The target is a DUF3540 domain-containing protein from Myxococcota, and the sequence shown may be just one domain of it. The binder is a 118-residue nanobody.

Target sequence: MSDSSASSEGARGAHLAWAKGGTAELVSLADDAIVLRSTTPAPPGARLEATFEGRAVKIKSHGTHKEADGSFTLKGRLVDANRELRDALARVAQGVG

Starting nanobody: QVQLVESGGGLVQAGGSLRLSCVVSGSISDYYAFGWYRQAPGKQRELVAAIDDDGDLYYVDSVKGRFTISKDNAKKTVYLQMNSLKPEDTADYFCNLNQFDEGGTSVWGQGTQVTVSS

The site combines an uncharged stretch of the target, running from the loop prolines P43 and P44 into G45 and A46, with the strand residues R47, K60, H62 and R77. Numbering is sequential along each chain and follows no antibody scheme.

All structures and outcomes here come from computation, so calling a design better or worse reflects a prediction, not a measured affinity. Each variant is made from, and compared with, the best design so far, called the parent sequence. Substitutions are always in the binder.

Variant 1. D52, in CDR2, forms a salt bridge with the target's K60. What follows from D to E at position 52?

Result: The substitution is predicted to impair binding and is dropped. No reliable pose emerges, so its contacts are unknown. Since the charge is unchanged, the extra length of glutamate may be the difficulty.

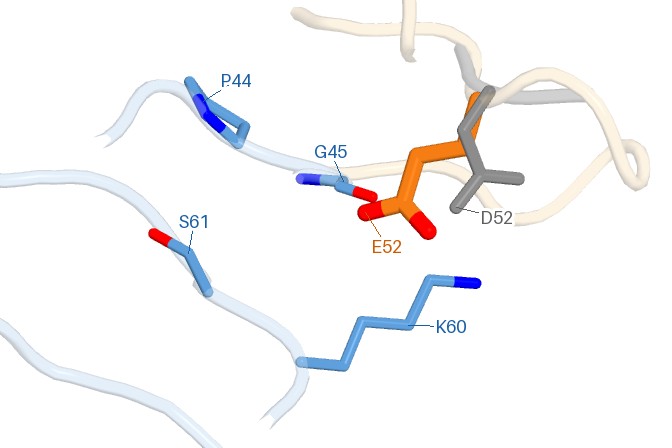
D to E at position 52, laid onto the parent's pose near target P44, G45, K60 and S61, with the old side chain gray, the new one orange and target residues blue. Only one of the repeated predictions is pictured each time, with dashes for its possible hydrogen bonds; a bond that most other predictions lack is treated as absent in the text.

Variant 2. G104, in CDR3, has no lasting contact with the target. How does G to W at position 104 fare?

Result: Predicted affinity increases, and this variant becomes the parent sequence. W104 lies against the target's P43, A46 and L48. Elsewhere, binder Y31 now meets target R47 and binder F100 meets target P43 and G45, while binder Y32 leaves G45 and A46. The broad indole ring probably covers a nonpolar patch that glycine leaves bare.

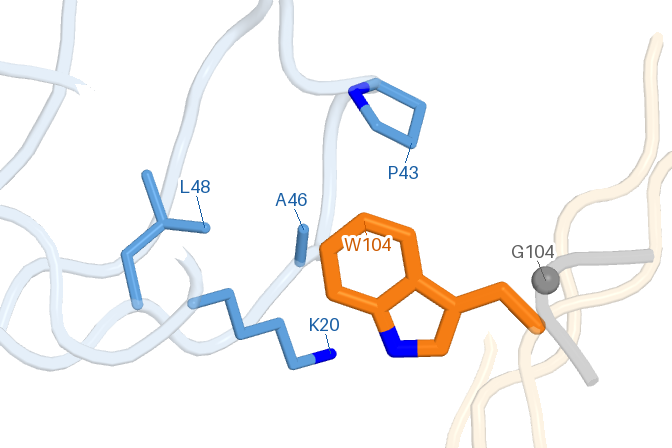
G to W at position 104, with the old binder laid onto the new pose, near target K20, P43, A46 and L48.

Variant 3. D56, in CDR2, pairs with the target's K60 and R77. What is the effect of D to E at position 56?

Result: The substitution is predicted to stabilize the complex and is carried forward. E56 keeps those salt bridges, adds a hydrogen bond to target H62, and rests against H62 and R77. Here the extra methylene seems to supply useful reach.

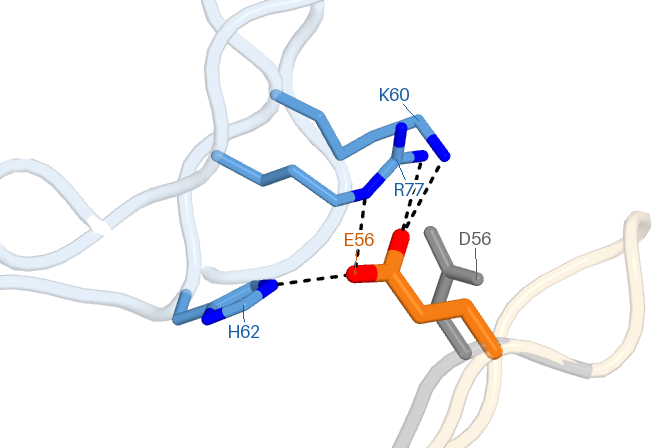
D to E at position 56, with target K60, H62 and R77.

Variant 4. D53, in CDR2, makes a salt bridge to the target's R47. What happens with D to E at position 53?

Result: Predicted affinity is about the same, so the parent sequence stays. E53 still pairs with R47, while binder D54 and E56 lose their salt bridges to target K60. The contacts do not explain why those losses cost so little.

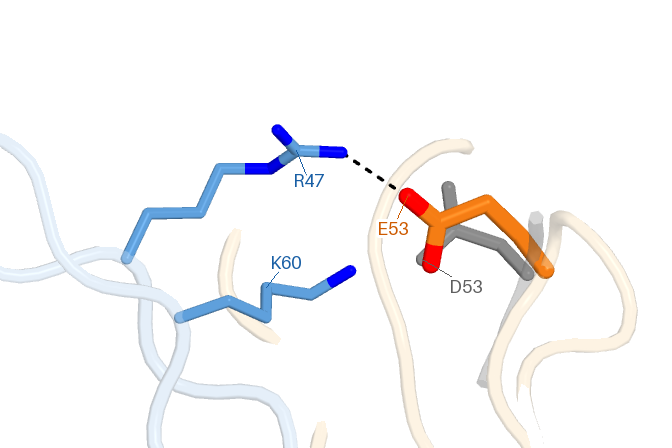
D to E at position 53, with target R47 and K60.

Variant 5. In CDR1, Y31 rests on the target's R47, and A33 only grazes target P44 and G45. In CDR3, F100 lies against target P43, G45 and A46. What comes of combining Y to Q at position 31, A to S at position 33 and F to L at position 100?

Result: The combination is predicted to improve binding greatly, and all three substitutions enter the parent sequence. Q31 stays against R47 and adds a hydrogen bond to it, S33 hydrogen bonds to the backbone of P44, and L100 touches only G45. The binder's framework residue Q44 also comes to rest on target H65. The new polar contacts may contribute, as may the smaller residue at 100, but no substitution can be credited individually.

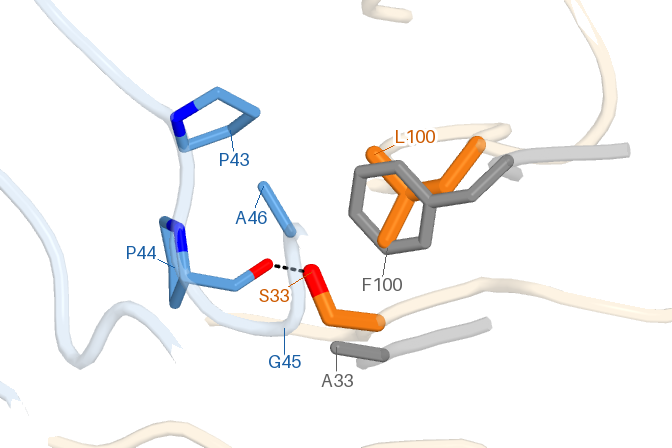
F to L at position 100 and A to S at position 33, with target P43, P44, G45 and A46.

Variant 6. L57, in CDR2, makes no consistent contact with the target. How does L to I at position 57 compare?

Result: The variant matches the parent sequence in silico and is not kept. I57 also stays clear of the target, which probably explains why exchanging these similar side chains matters little.

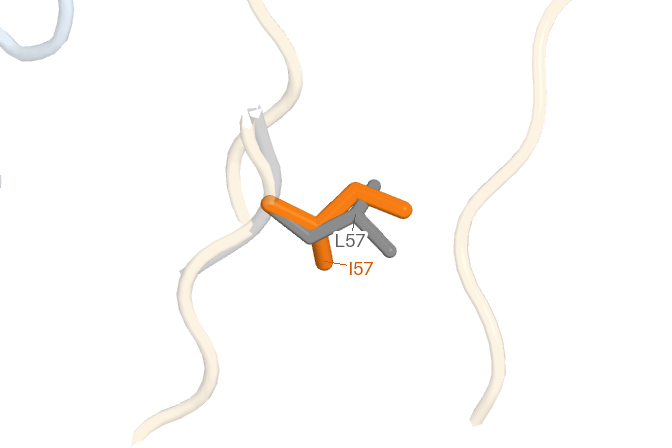
L to I at position 57, with no target residue close enough to be drawn.

Variant 7. W104 now lies across the target's A42, P43, A46 and L48. What does W to G at position 104 do in this setting?

Result: Predicted affinity decreases, and W104 is retained. Glycine makes no lasting contact, and binder Q31 loses its hydrogen bond to target R47. Binder S33 and L100 gain packing on target P44 and A46, respectively, but this apparently cannot replace the surface the ring covers.

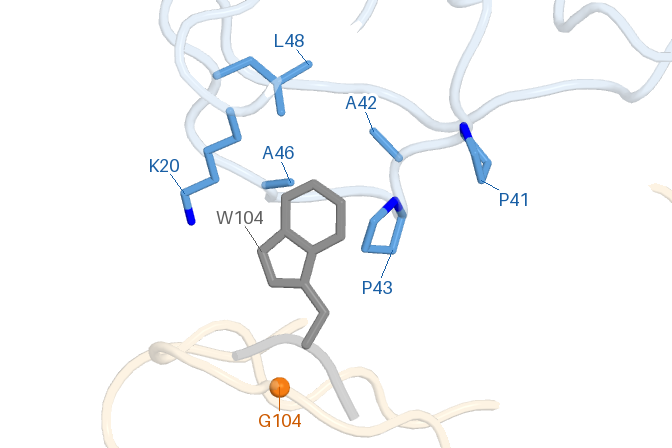
W to G at position 104, with target K20, P41, A42, P43, A46 and L48.

Variant 8. S33 hydrogen bonds to the backbone of the target's P44. What is the outcome of S to F at position 33?

Result: The substitution is predicted to destabilize the complex severely and is discarded. F33 presses on target P44, G45 and H62, and the pose shifts. Binder N98 and W104 pick up target P44 and G45, respectively, but binder L47 and A50 come away from P44, and binder Q44 loses a hydrogen bond to the backbone of target K66. The ring, which cannot replace serine's hydrogen bond, seems too large to fit without moving the nanobody.

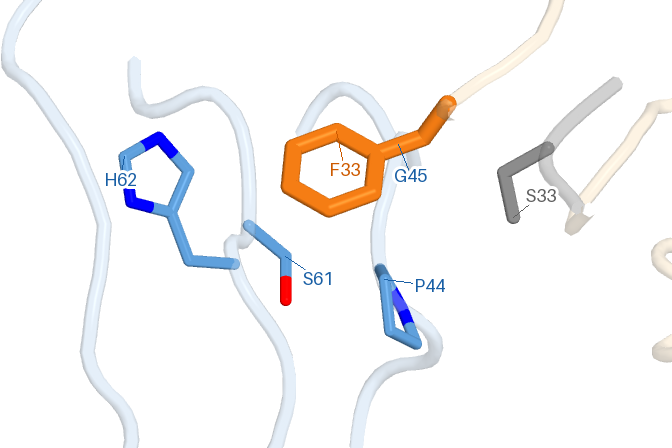
S to F at position 33, with target P44, G45, S61 and H62.

Variant 9. W104 covers the target's nonpolar patch of A42, P43, A46 and L48. How does W to L at position 104 perform?

Result: This variant underperforms in silico, leaving the parent sequence in place. L104 has no steady hold on the target, and the hydrogen bond from binder Q31 to target R47 is lost again. Being hydrophobic appears insufficient, as leucine probably lacks the reach and flat face of tryptophan.

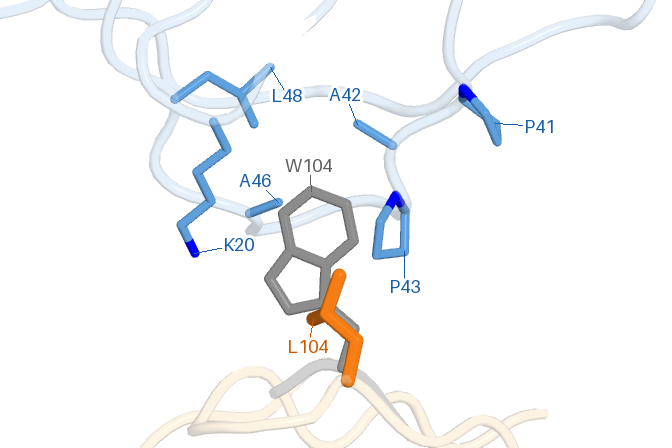
W to L at position 104, with target K20, P41, A42, P43, A46 and L48.

Variant 10. D54, in CDR2, forms salt bridges with the target's R47 and K60. What follows from D to F at position 54?

Result: Predicted affinity decreases sharply, so D54 stays. F54 lies against R47 but has no charge to pair with it or with K60. Aromatic packing seems a poor exchange for a carboxylate between these basic residues.

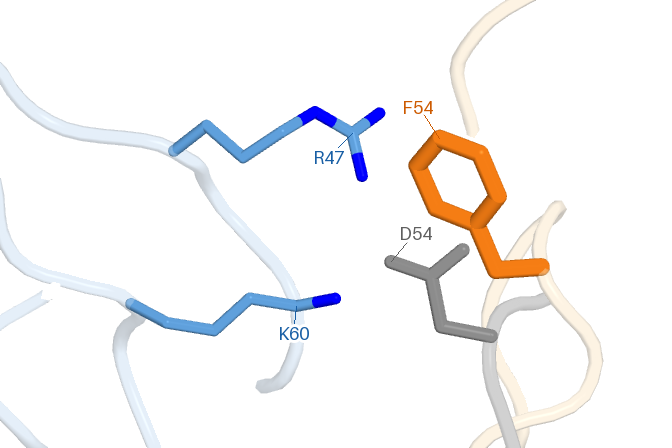
D to F at position 54, with target R47 and K60.

Variant 11. D52 pairs with the target's K60. What is the effect of D to K at position 52?

Result: The substitution is predicted to impair binding severely and is rejected. The modelled complex has no dependable pose. Repulsion from K60 is plausible, although glutamate also fares poorly here, so length may matter along with charge.

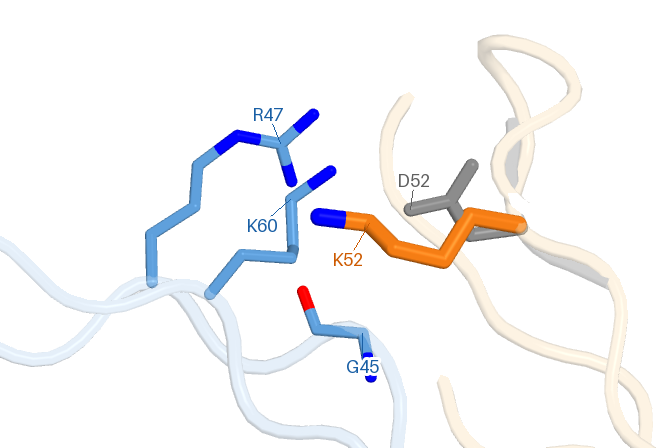
D to K at position 52, laid onto the parent's pose near target G45, R47 and K60.

Variant 12. D54 bridges the target's R47 and K60. What happens with D to N at position 54?

Result: The variant underperforms by a wide margin in silico and is set aside. No pose can be assigned with confidence. Asparagine is close to aspartate in size and shape but is neutral, which suggests that the negative charge is what this position needs.

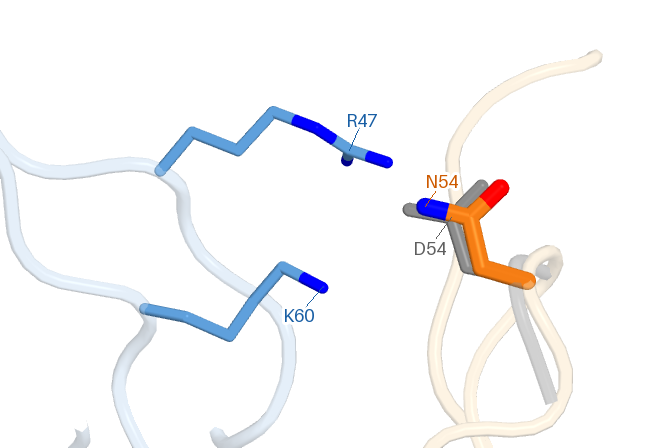
D to N at position 54, laid onto the parent's pose near target R47 and K60.

Variant 13. W104 rests on the target's A42, P43, A46 and L48. How does W to P at position 104 fare?

Result: The substitution is predicted to destabilize the complex, and tryptophan remains. P104 makes no persistent contact. Binder L100 gains target A46, while binder Q31 loses its hydrogen bond to target R47. Glycine, leucine and proline differ widely in flexibility yet all do worse, pointing to the missing indole as the likely common cause.

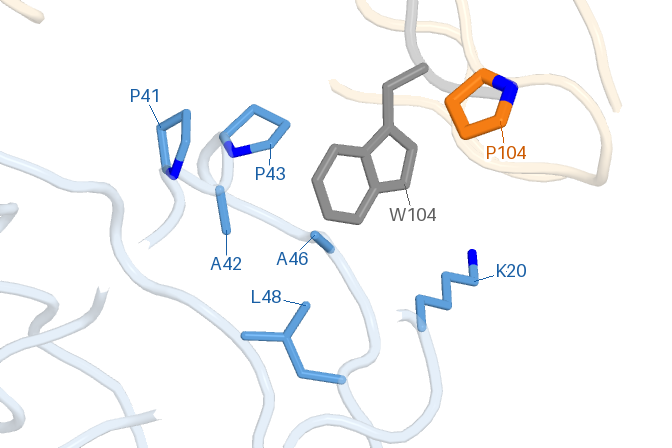
W to P at position 104, with target K20, P41, A42, P43, A46 and L48.

Variant 14. N98, in CDR3, sits against the target's P43. What comes of N to I at position 98?

Result: A large decrease in predicted affinity follows, and N98 is kept. I98 still touches P43, and binder L100 gains target A46, so the contacts do not account for the decline. The branched, nonpolar side chain might disturb the shape of CDR3, but that is conjecture.

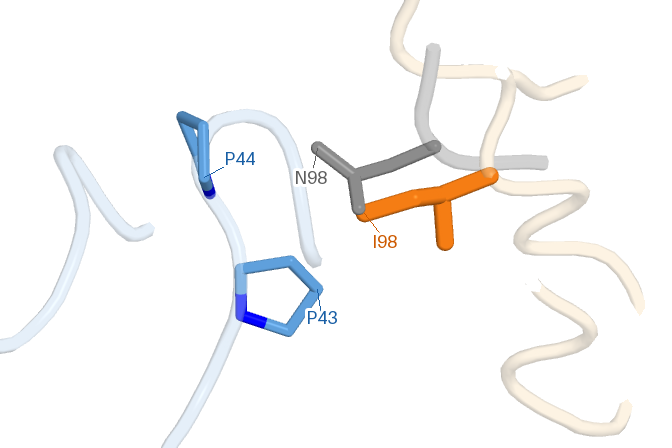
N to I at position 98, with target P43 and P44.

Variant 15. D53 forms a salt bridge with the target's R47. What does D to S at position 53 do?

Result: The substitution is predicted to leave binding essentially unchanged and is not adopted. S53 has no regular contact with the target. With glutamate also tolerated, this salt bridge looks dispensable, perhaps because binder D54 and Q31 already engage R47.

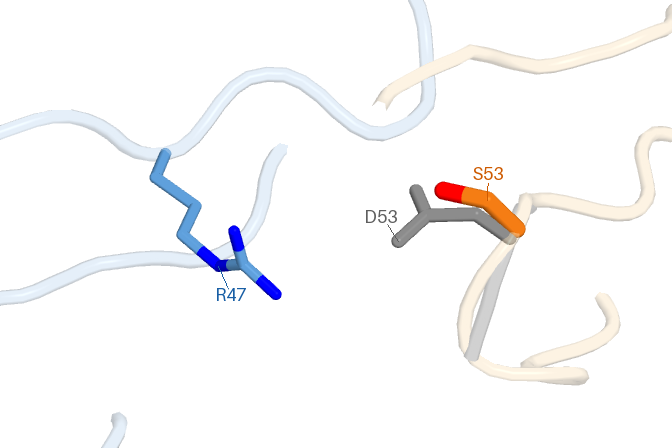
D to S at position 53, with target R47.

Variant 16. D52 offers its carboxylate to the target's K60. How does D to Y at position 52 compare?

Result: The variant falls far short of the parent sequence in silico and is dropped. Y52 lies against target P44, G45, K60 and H62 and hydrogen bonds to the backbone of target S61. However, the salt bridge is gone, binder A50 leaves P44, and binder E56 loses its hydrogen bond to H62. Taken with glutamate and lysine, this suggests a tight space suited to a short acidic side chain.

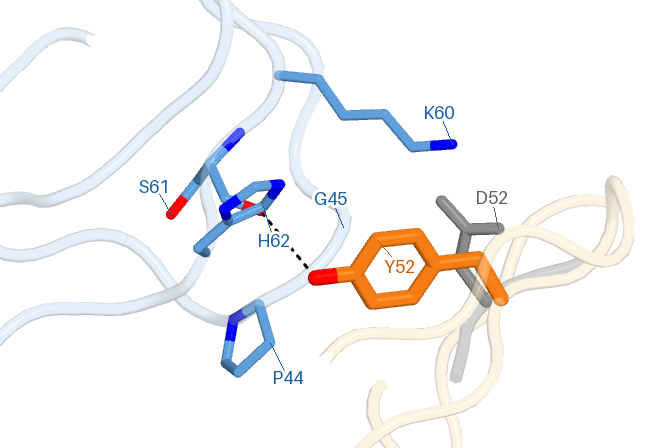
D to Y at position 52, with target P44, G45, K60, S61 and H62.

Variant 17. D54 is paired with the target's R47 and K60. What is the outcome of D to K at position 54?

Result: The substitution is predicted to impair binding greatly, and the parent sequence stands. K54 only brushes R47. Binder E56 loses its hydrogen bond to target H62, while binder L100 gains target A46. Like phenylalanine and asparagine, lysine removes the negative charge, and it probably adds repulsion as well.

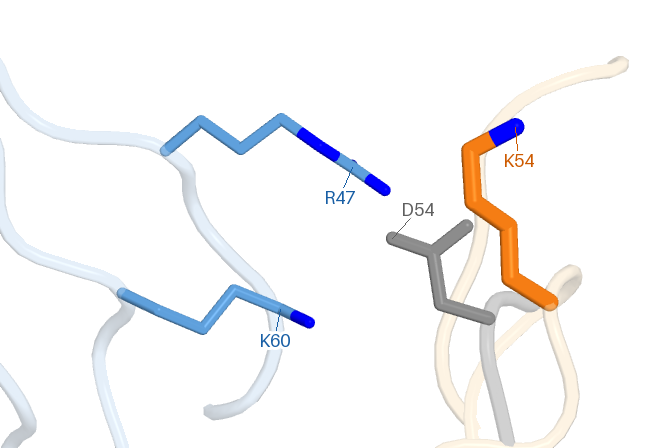
D to K at position 54, with target R47 and K60.

The best design overall is variant 5, which carries Q31, S33, E56, L100 and W104. It far outperforms the starting nanobody in silico, and its interface is predicted with confidence.

Final sequence: QVQLVESGGGLVQAGGSLRLSCVVSGSISDQYSFGWYRQAPGKQRELVAAIDDDGELYYVDSVKGRFTISKDNAKKTVYLQMNSLKPEDTADYFCNLNQLDEGWTSVWGQGTQVTVSS

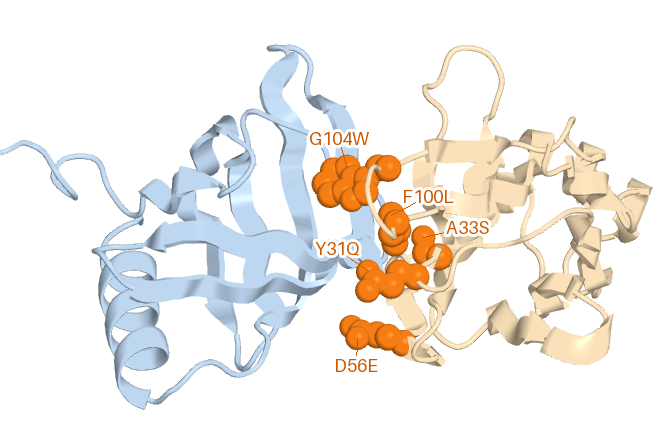
The whole final complex, with the target pale blue, the binder pale orange and the side chains that differ from the start as orange spheres.

Against the target's basic residues, the predictions favor an acidic CDR2 with side chains of particular lengths: aspartate at 52 for K60, aspartate at 54 for R47 and K60, and the longer glutamate at 56 for K60, H62 and R77. Against the nonpolar patch of A42, P43, A46 and L48, they favor tryptophan at 104, with asparagine at 98 beside target P43.

Binder Q31, S33 and L100 are favored as a set, meeting target R47, the P44 backbone and G45, respectively. The modelled interface also includes binder L47 and A50 on target P44, binder Y58 on target H62, and binder Q44 on target H65 and K66, though these positions are untested. Position 53 tolerates glutamate or serine, and position 57 tolerates isoleucine.

The predictions argue against removing or reversing the charge at 52 or 54, lengthening the side chain at 52, shrinking the one at 104, and placing isoleucine at 98. They also disfavor bulky rings at 33 and 52, where added packing on the target comes at the expense of neighbouring contacts.